# Recognizing a loop-rich surface on a Pyrobaculum phosphatase

A surface that mixes exposed rings, charged side chains and open backbone poses a double problem: a partner must cover the nonpolar groups while compensating the polar ones for the water they lose. Magnesium-dependent phosphatase-1 from Pyrobaculum presents such a site, built largely of loops, to an 89-residue minibinder.

Target sequence: MLIALDLDGTVWDHHDISSLYPPFKRVSPLKIQDNRGAEVTLRKHVRDFLQWARNSGHIITTLSWNDFQVAYQALRAFEIDAYFHYLVIEPHPRKDKMLYYLLRRIKAERGVEIKPQDIVYIDDRDIHIREIWENIGPVRFIQFGIDVKCFLEIIPLLSA

Starting binder: MPERYLEGLSEEDRRVYRELYRAAARELRARYPELSPERFPNGFVGYARYLAVELLGMSSEEEVENFLRTGKLTESQRRRLLRKIRRRR

In silico complex, binder last:
């Protein structure tokens, strides 16, 4: 499957990481600080989930409306960037377009045509999913904080 | 547009970004009425800068990345942006 993860409010607790001031430093296993002392906390079990997804042979991507350089530095500071096969982070709201071009890239690079029903999109907000359904197809949506309360709850949903 | 996102920019660039921001905010609120600049300030600012990429027709990944990092505009780019923003209204 392709697993597409939002960042703000989903992978970490902060709702707008691009509003912070890099560089970030890691201050504990789940916390980083920007250069002004603002803290960002990684969601519990995110690393366990990412490791599980890699071990299960899933393709993992971000799908994020953010400034790439700031969000990437946060991923680096949490040391979770390497779990992702793709980092799709763009400063505009059209996640359907981000996903469209990613699917073409995966086909070109891996020879795999991923069908919409083989895609799971995880986001704390539901503001983008309608555009994805309209323009991509029947992508499976899991609303973090509504459908699941932590990342470990996602594993049984994806394990059929 | 919050003043902190305009730091390091010339007065001419700031004027253009304020117009870009108004256009971006109008578009985002129309498309996503549940969003607000108060709760999602960087999304609105980031999109305003990305609108400049689209309106100027920047094609190379390197050009886009450098522009999004610096935010600086030439006089020609400022004129083109202001004209294109007006046409979107």
């Amino acid at each position: 499957m392709l697993i597409a993860l939002d960042l703000d409010g989903t992978v970490w607790d902060h709702h707008d990481i691009s509003s912070l001031y890099p560089p970030f430093k890691r201050v504990s296993p789940l916390k980083i600080q920007d250069n002004r002392g603002a803290e960002v906390t990684l969601r519990k079990h995110v690393r366990d989930f990412l490791q599980w997804a890699r071990n299960s042979g899933h393709i993992i991507t971000t799908l994020s409306w953010n400034d790439f350089q700031v969000a990437y530095q946060a991923l680096r500071a949490f040391e979770i960037d390497a779990y992702f096969h793709y980092l799709v982070i763009e400063p505009h709201p059209r996640k359907d377009k981000m996903l469209y071009y990613l699917l073409r890239r995966i086909k070109a690079e891996r020879g795999v045509e991923i069908k919409p029903q083989d895609i799971v999109y995880i986001d704390d907000r539901d503001i983008h999913i309608r555009e994805i359904w309209e323009n991509i197809g029947p992508v499976r949506f899991i609303q973090f904080g509504i459908d699941v309360k932590c990342f470990l709850e996602i594993i049984p949903l994806l394990s059929a | 547009m919050p003043e902190r996102y305009l730091e390091g920019l010339s007065e001419e660039d700031r004027r253009v970004y304020r117009e870009l921001y108004r256009a971006a905010a109008r578009e985002l609120r129309a498309r996503y009425p549940e969003l607000s600049p108060e709760r999602f300030p960087n999304g609105f600012v980031g999109y305003a800068r990305y609108l400049a990429v689209e309106l100027l027709g920047m094609s190379s990944e390197e050009e886009v990345e450098n522009f999004l990092r610096t935010g600086k505009l030439t006089e020609s780019q400022r004129r083109r942006l202001l004209r294109k923003i007006r046409r979107r209204r």

At the outset, binder residues L28, Y32, L35, F40, Y47 and Y50 cover a patch formed by the target's W65, P91, H92, P93 and I127. Binder residues R4, R31 and N42 add polar contacts.

All structures and binding effects here are computed rather than measured, and may be mistaken. Each mutant is made from the running best, initially the starting binder, and compared with it. Replacements always refer to the binder.

## 1. L28V and R31H

With L28V and R31H, predicted binding is weaker, and neither is kept. The original L28 rests against target W65 and P93, while R31 forms a salt bridge with target E131 despite the positive target R94 nearby. The mutant cannot be placed reliably. Both shorter side chains may fall short of their partners, but their effects cannot be separated.

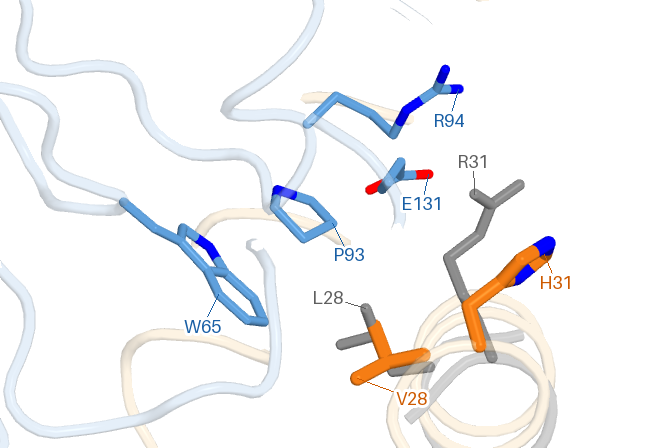
L28V and R31H beside target W65, P93, R94 and E131, with old side chains gray, new ones orange and target residues blue. In every panel, a dashed line is a polar contact in that particular model; only those that persist from model to model count as bonds in the text.

## 2. L28V and R31L

Pairing L28V with R31L scores below the running best, which stands. Again the binding geometry is uncertain. Leucine would remove any repulsion from target R94, but also the salt bridge to target E131. Since both mutants so far contain L28V, valine could account for both losses.

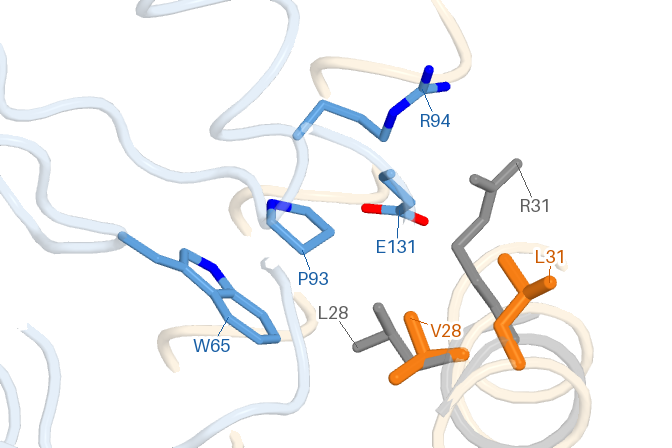
L28V and R31L near target W65, P93, R94 and E131.

## 3. F40V and N42E

Predicted affinity falls sharply with F40V and N42E, and the pair is dropped. F40 lies against target D16 and W65. N42 hydrogen-bonds to target S18 and, through its backbone, to target D16. No dependable arrangement emerges for the mutant, though a glutamate so near that aspartate is plausibly repelled.

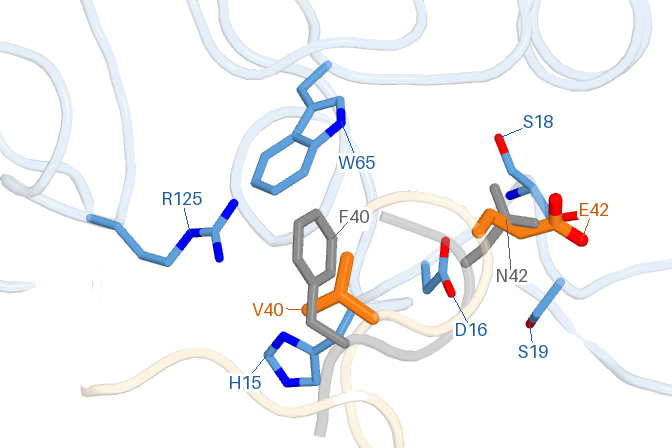
F40V and N42E with target D16, S18, S19 and W65.

## 4. L35K

L35K makes the modelled interaction weaker, so leucine stays. Its side chain contacts target W65 and I127, both largely nonpolar. The lysine mutant has no well-defined placement, but the cost of burying a charge between those neighbours is a likely cause.

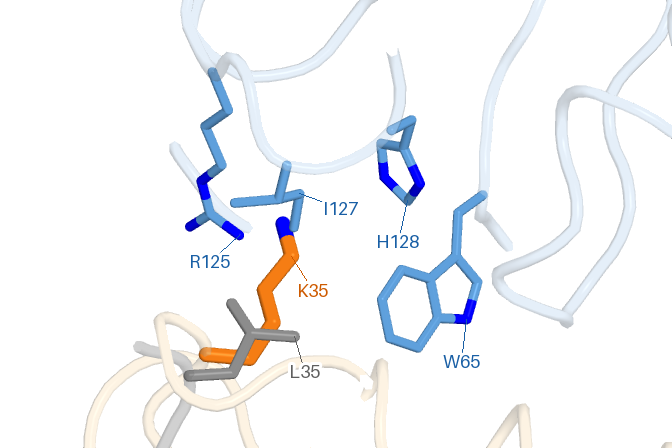
L35K laid onto the earlier design's pose, with target W65, R125, I127 and H128.

## 5. F40S and N42G

With F40S and N42G, the modelled interface improves, and this mutant becomes the running best. S40 gives up the phenylalanine's packing and only grazes target D16. G42 loses the contacts with target S18 and S19 but keeps the backbone hydrogen bond to target D16.

The binder's N-terminus also adjusts: P2 meets target S19, and R4 exchanges a hydrogen bond to target Y21 for bonds to the backbone of target S18 and L20. Smaller residues may make room for this, although neither replacement can be credited alone.

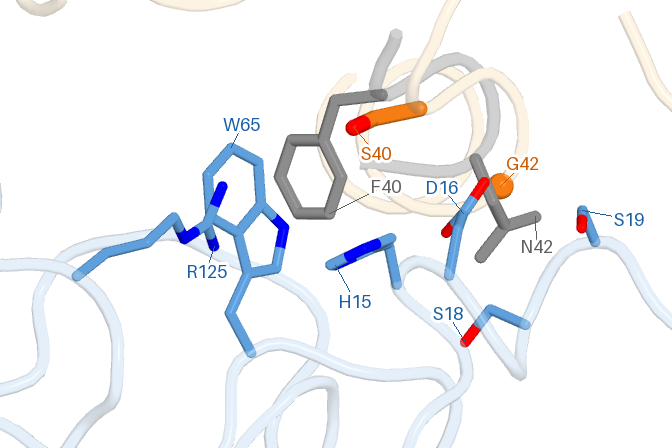
F40S and N42G beside target D16, S18, S19 and W65.

## 6. G46K and L68Y

The combination of G46K and L68Y scores below the running best and is set aside. Where G46 only brushes target P91, K46 forms a salt bridge with target D16, lies against target W65 and hydrogen-bonds to its backbone. Y68 contacts target P91, as leucine does.

However, the binder shifts: P2 leaves target S19, and R4 and Y5 lose their bonds to the backbone of target S18. The local gains apparently do not repay these losses.

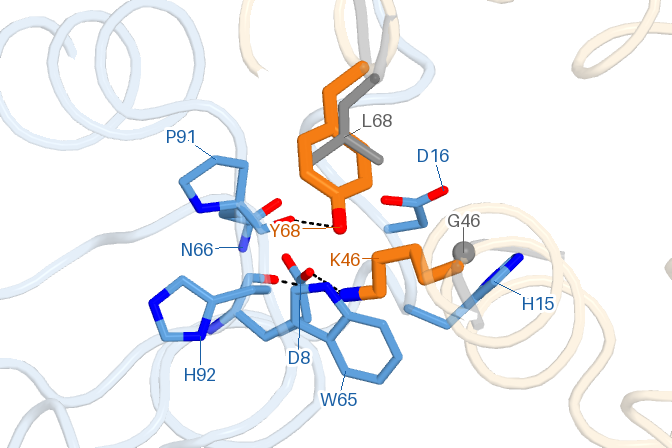
G46K and L68Y with target D16, W65 and P91, the old binder laid onto the new pose.

## 7. R4V and P41N

Predicted binding is much weaker with R4V and P41N, so both are discarded. R4 bonds to the backbone of target S18 and L20 and lies along target Y21 and P22, whereas P41 scarcely reaches target D16 and S19. The mutant's position is unresolved. Valine lacks arginine's length and side-chain donors, making it the likelier cause, though it is not tested alone.

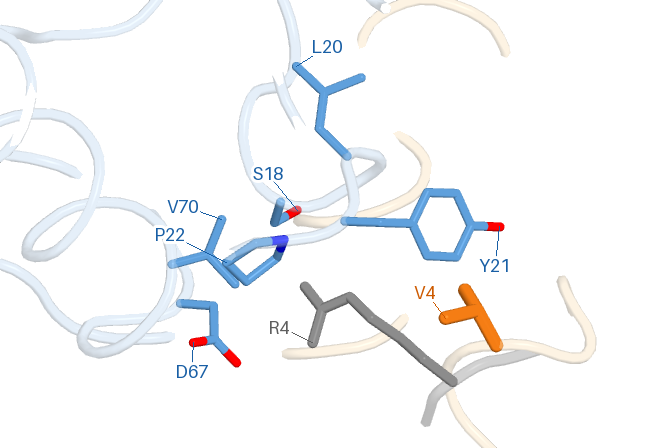
R4V near target S18, L20, Y21 and P22.

## 8. G42Q

G42Q causes the modelled interface to deteriorate greatly, and glycine is retained. G42 bonds to target D16 through its backbone, which glutamine could in principle also do, yet no reliable complex results. Because asparagine is accommodated in the starting binder, the difficulty may be a longer side chain in a tight space, which would also fit N42E.

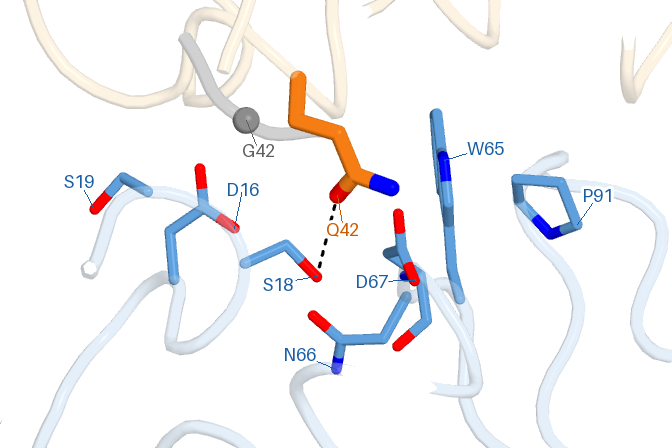
G42Q among target D16, S18, S19 and W65.

## 9. R18E and R80E

Predicted affinity rises with R18E and R80E, and both pass into the running best. These positions, in the binder's first and fourth helices, make no persistent target contact before or after, so contacts do not explain the gain. Reducing the binder's positive charge might help through long-range electrostatics or through its own fold.

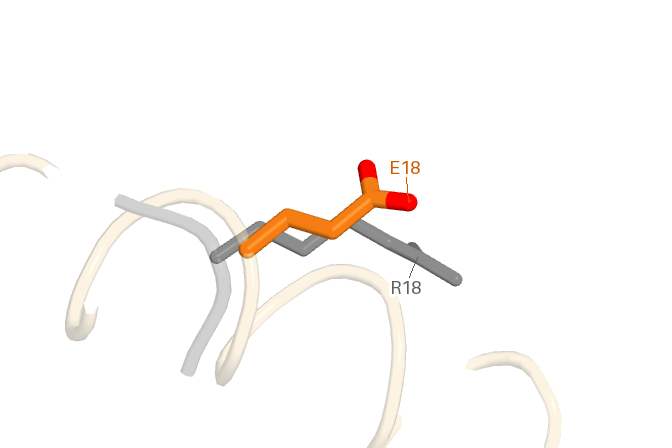
R18E, with no target residue close enough to be drawn.

## 10. Y32T

The modelled interaction gets far weaker with Y32T, which is not kept. From a binder loop, Y32 nestles against target P93, I127 and E131 and hydrogen-bonds to that glutamate. The mutant cannot be positioned with confidence. Threonine also has a hydroxyl, but is probably too short to span these partners.

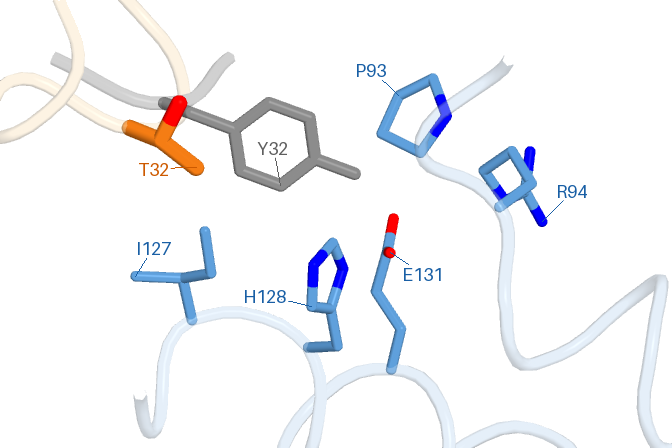
Y32T with target P93, I127 and E131.

## 11. L28P

L28P scores far below the running best, leaving leucine in place against target W65 and P93. No trustworthy geometry is obtained. Proline lacks both leucine's reach and a backbone amide hydrogen, so it may distort the first helix as well as reduce packing.

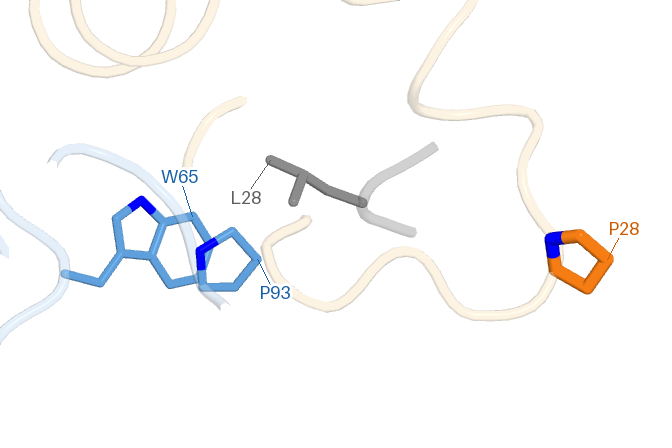
L28P laid onto the earlier design's pose, beside target W65 and P93.

## 12. Y32N

With Y32N, predicted affinity falls, and tyrosine remains. Of the ring's contacts, asparagine keeps only a glancing one with target I127, and the hydrogen bond to target E131 disappears. Binder L35 also loses its packing against target I127. Together with Y32T, this suggests that a small polar group cannot stand in for the ring.

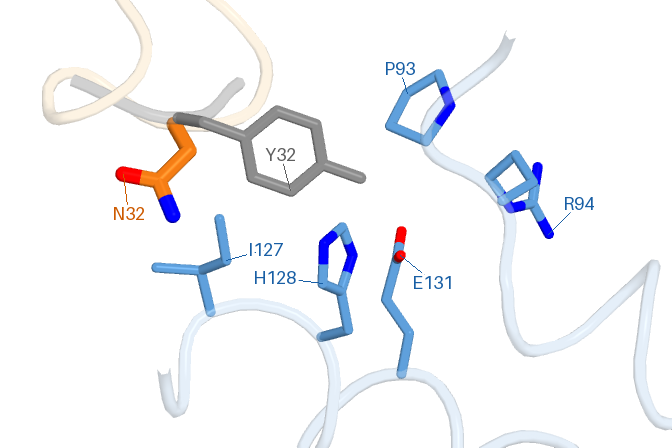
Y32N near target P93, I127 and E131.

## 13. E7G

The modelled interface deteriorates with E7G, so the running best is unchanged. E7, in the N-terminal loop, makes only marginal contact with target R36, and glycine makes no lasting contact. Binder Y5 also loses a hydrogen bond to target D67, perhaps because glycine loosens the loop.

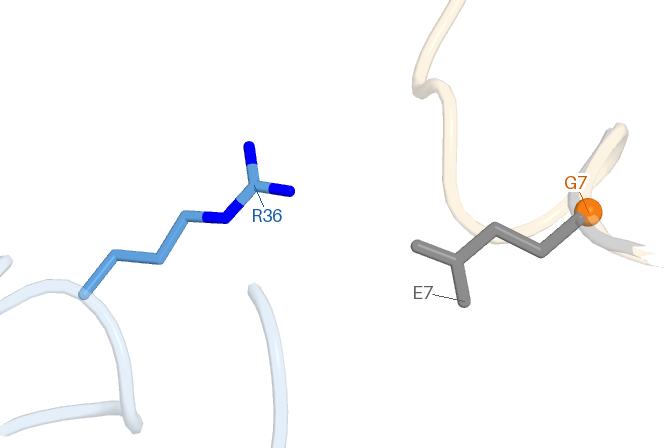
E7G beside target R36.

## 14. G46I

Predicted binding is much stronger with G46I, which joins the running best. Glycine hardly reaches target P91 from the second helix, but isoleucine fits against both target D67 and P91. Binder R31 also gains packing against target R94.

The branched hydrocarbon probably fills an empty space. Lysine at this position, tried alongside L68Y, reaches different partners in a shifted complex, suggesting that the kind of bulk matters.

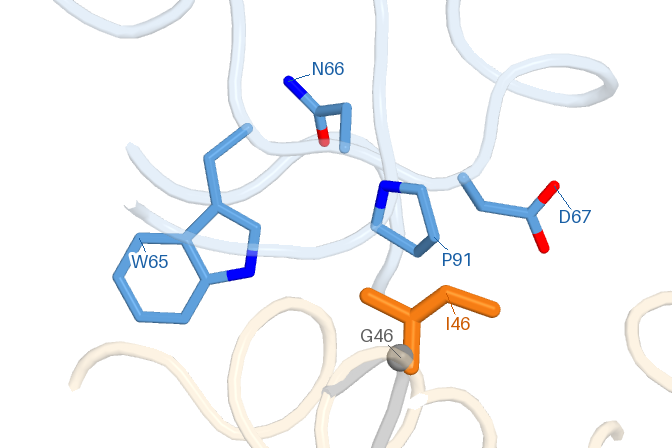
G46I with target W65, N66, D67 and P91.

## 15. E54Q

E54Q leaves predicted affinity about the same and is not adopted. Neither side chain at this second-helix position steadily engages the target. Binder R39 loses a backbone hydrogen bond to target H15, apparently at little cost.

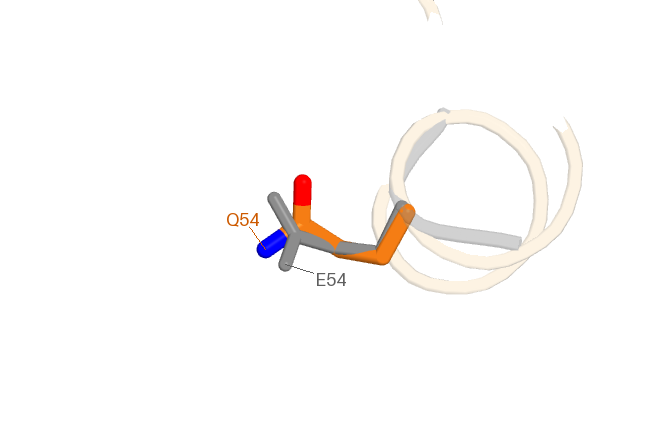
E54Q, with no target residue near enough to be shown.

## 16. S40H and G43N

Together, S40H and G43N score about level with the running best and are not carried forward. Whereas serine skims target H15 and D16, H40 rests on target H15 and hydrogen-bonds to target R125. N43 preserves glycine's backbone bonds to target D16 and W65, adding packing and another bond to the latter's backbone. Binder R39 also no longer sits near the like charge of target R125. The contacts do not explain the tie, although the cost of dehydrating polar groups may offset them.

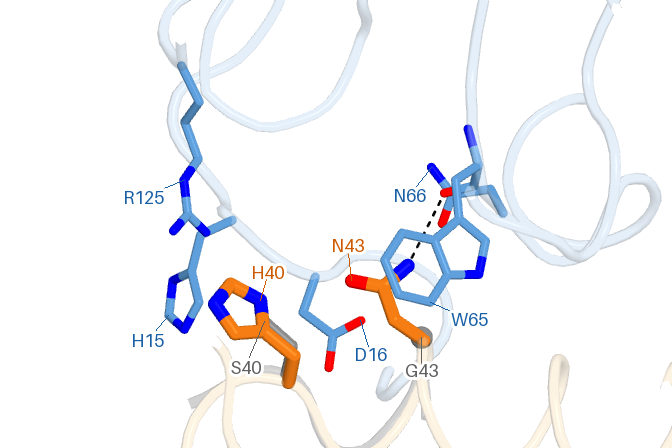
S40H and G43N beside target H15, D16, W65 and R125.

## What this target wants from a binder

The best design overall is mutant 14, which carries R18E, F40S, N42G, G46I and R80E. Its predicted binding is far stronger than the starting binder's, and its interface is modelled with confidence.

Final binder: MPERYLEGLSEEDRRVYEELYRAAARELRARYPELSPERSPGGFVIYARYLAVELLGMSSEEEVENFLRTGKLTESQRRELLRKIRRRR

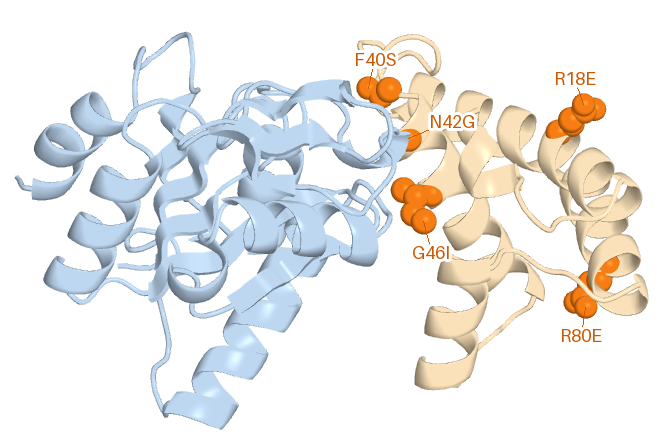
The whole final complex, with the target pale blue, the binder pale orange and side chains that differ from the start as orange spheres.

The predictions favor nonpolar cover over the target's W65, P91, P93 and I127. On the binder, this means leucines at 28 and 35, isoleucine at 46, and tyrosine at 32, which also bonds to target E131. Binder Y47 and Y50 extend the cover, but are untested.

Around this patch, they favor glycine at binder position 42, paired with serine at 40, where the backbone approaches target D16. They also favor keeping binder R4 against the target's S18 to P22 segment and binder R31 beside target E131, although these arginines are only replaced in double mutants. Glutamate is preferred to glycine at binder position 7, and glutamates at 18 and 80 help as a pair.

The predictions argue against proline at binder position 28, small polar residues at 32, lysine at 35 and long side chains at 42. Extra polar contacts do not by themselves raise predicted affinity, particularly when existing ones are lost in the exchange.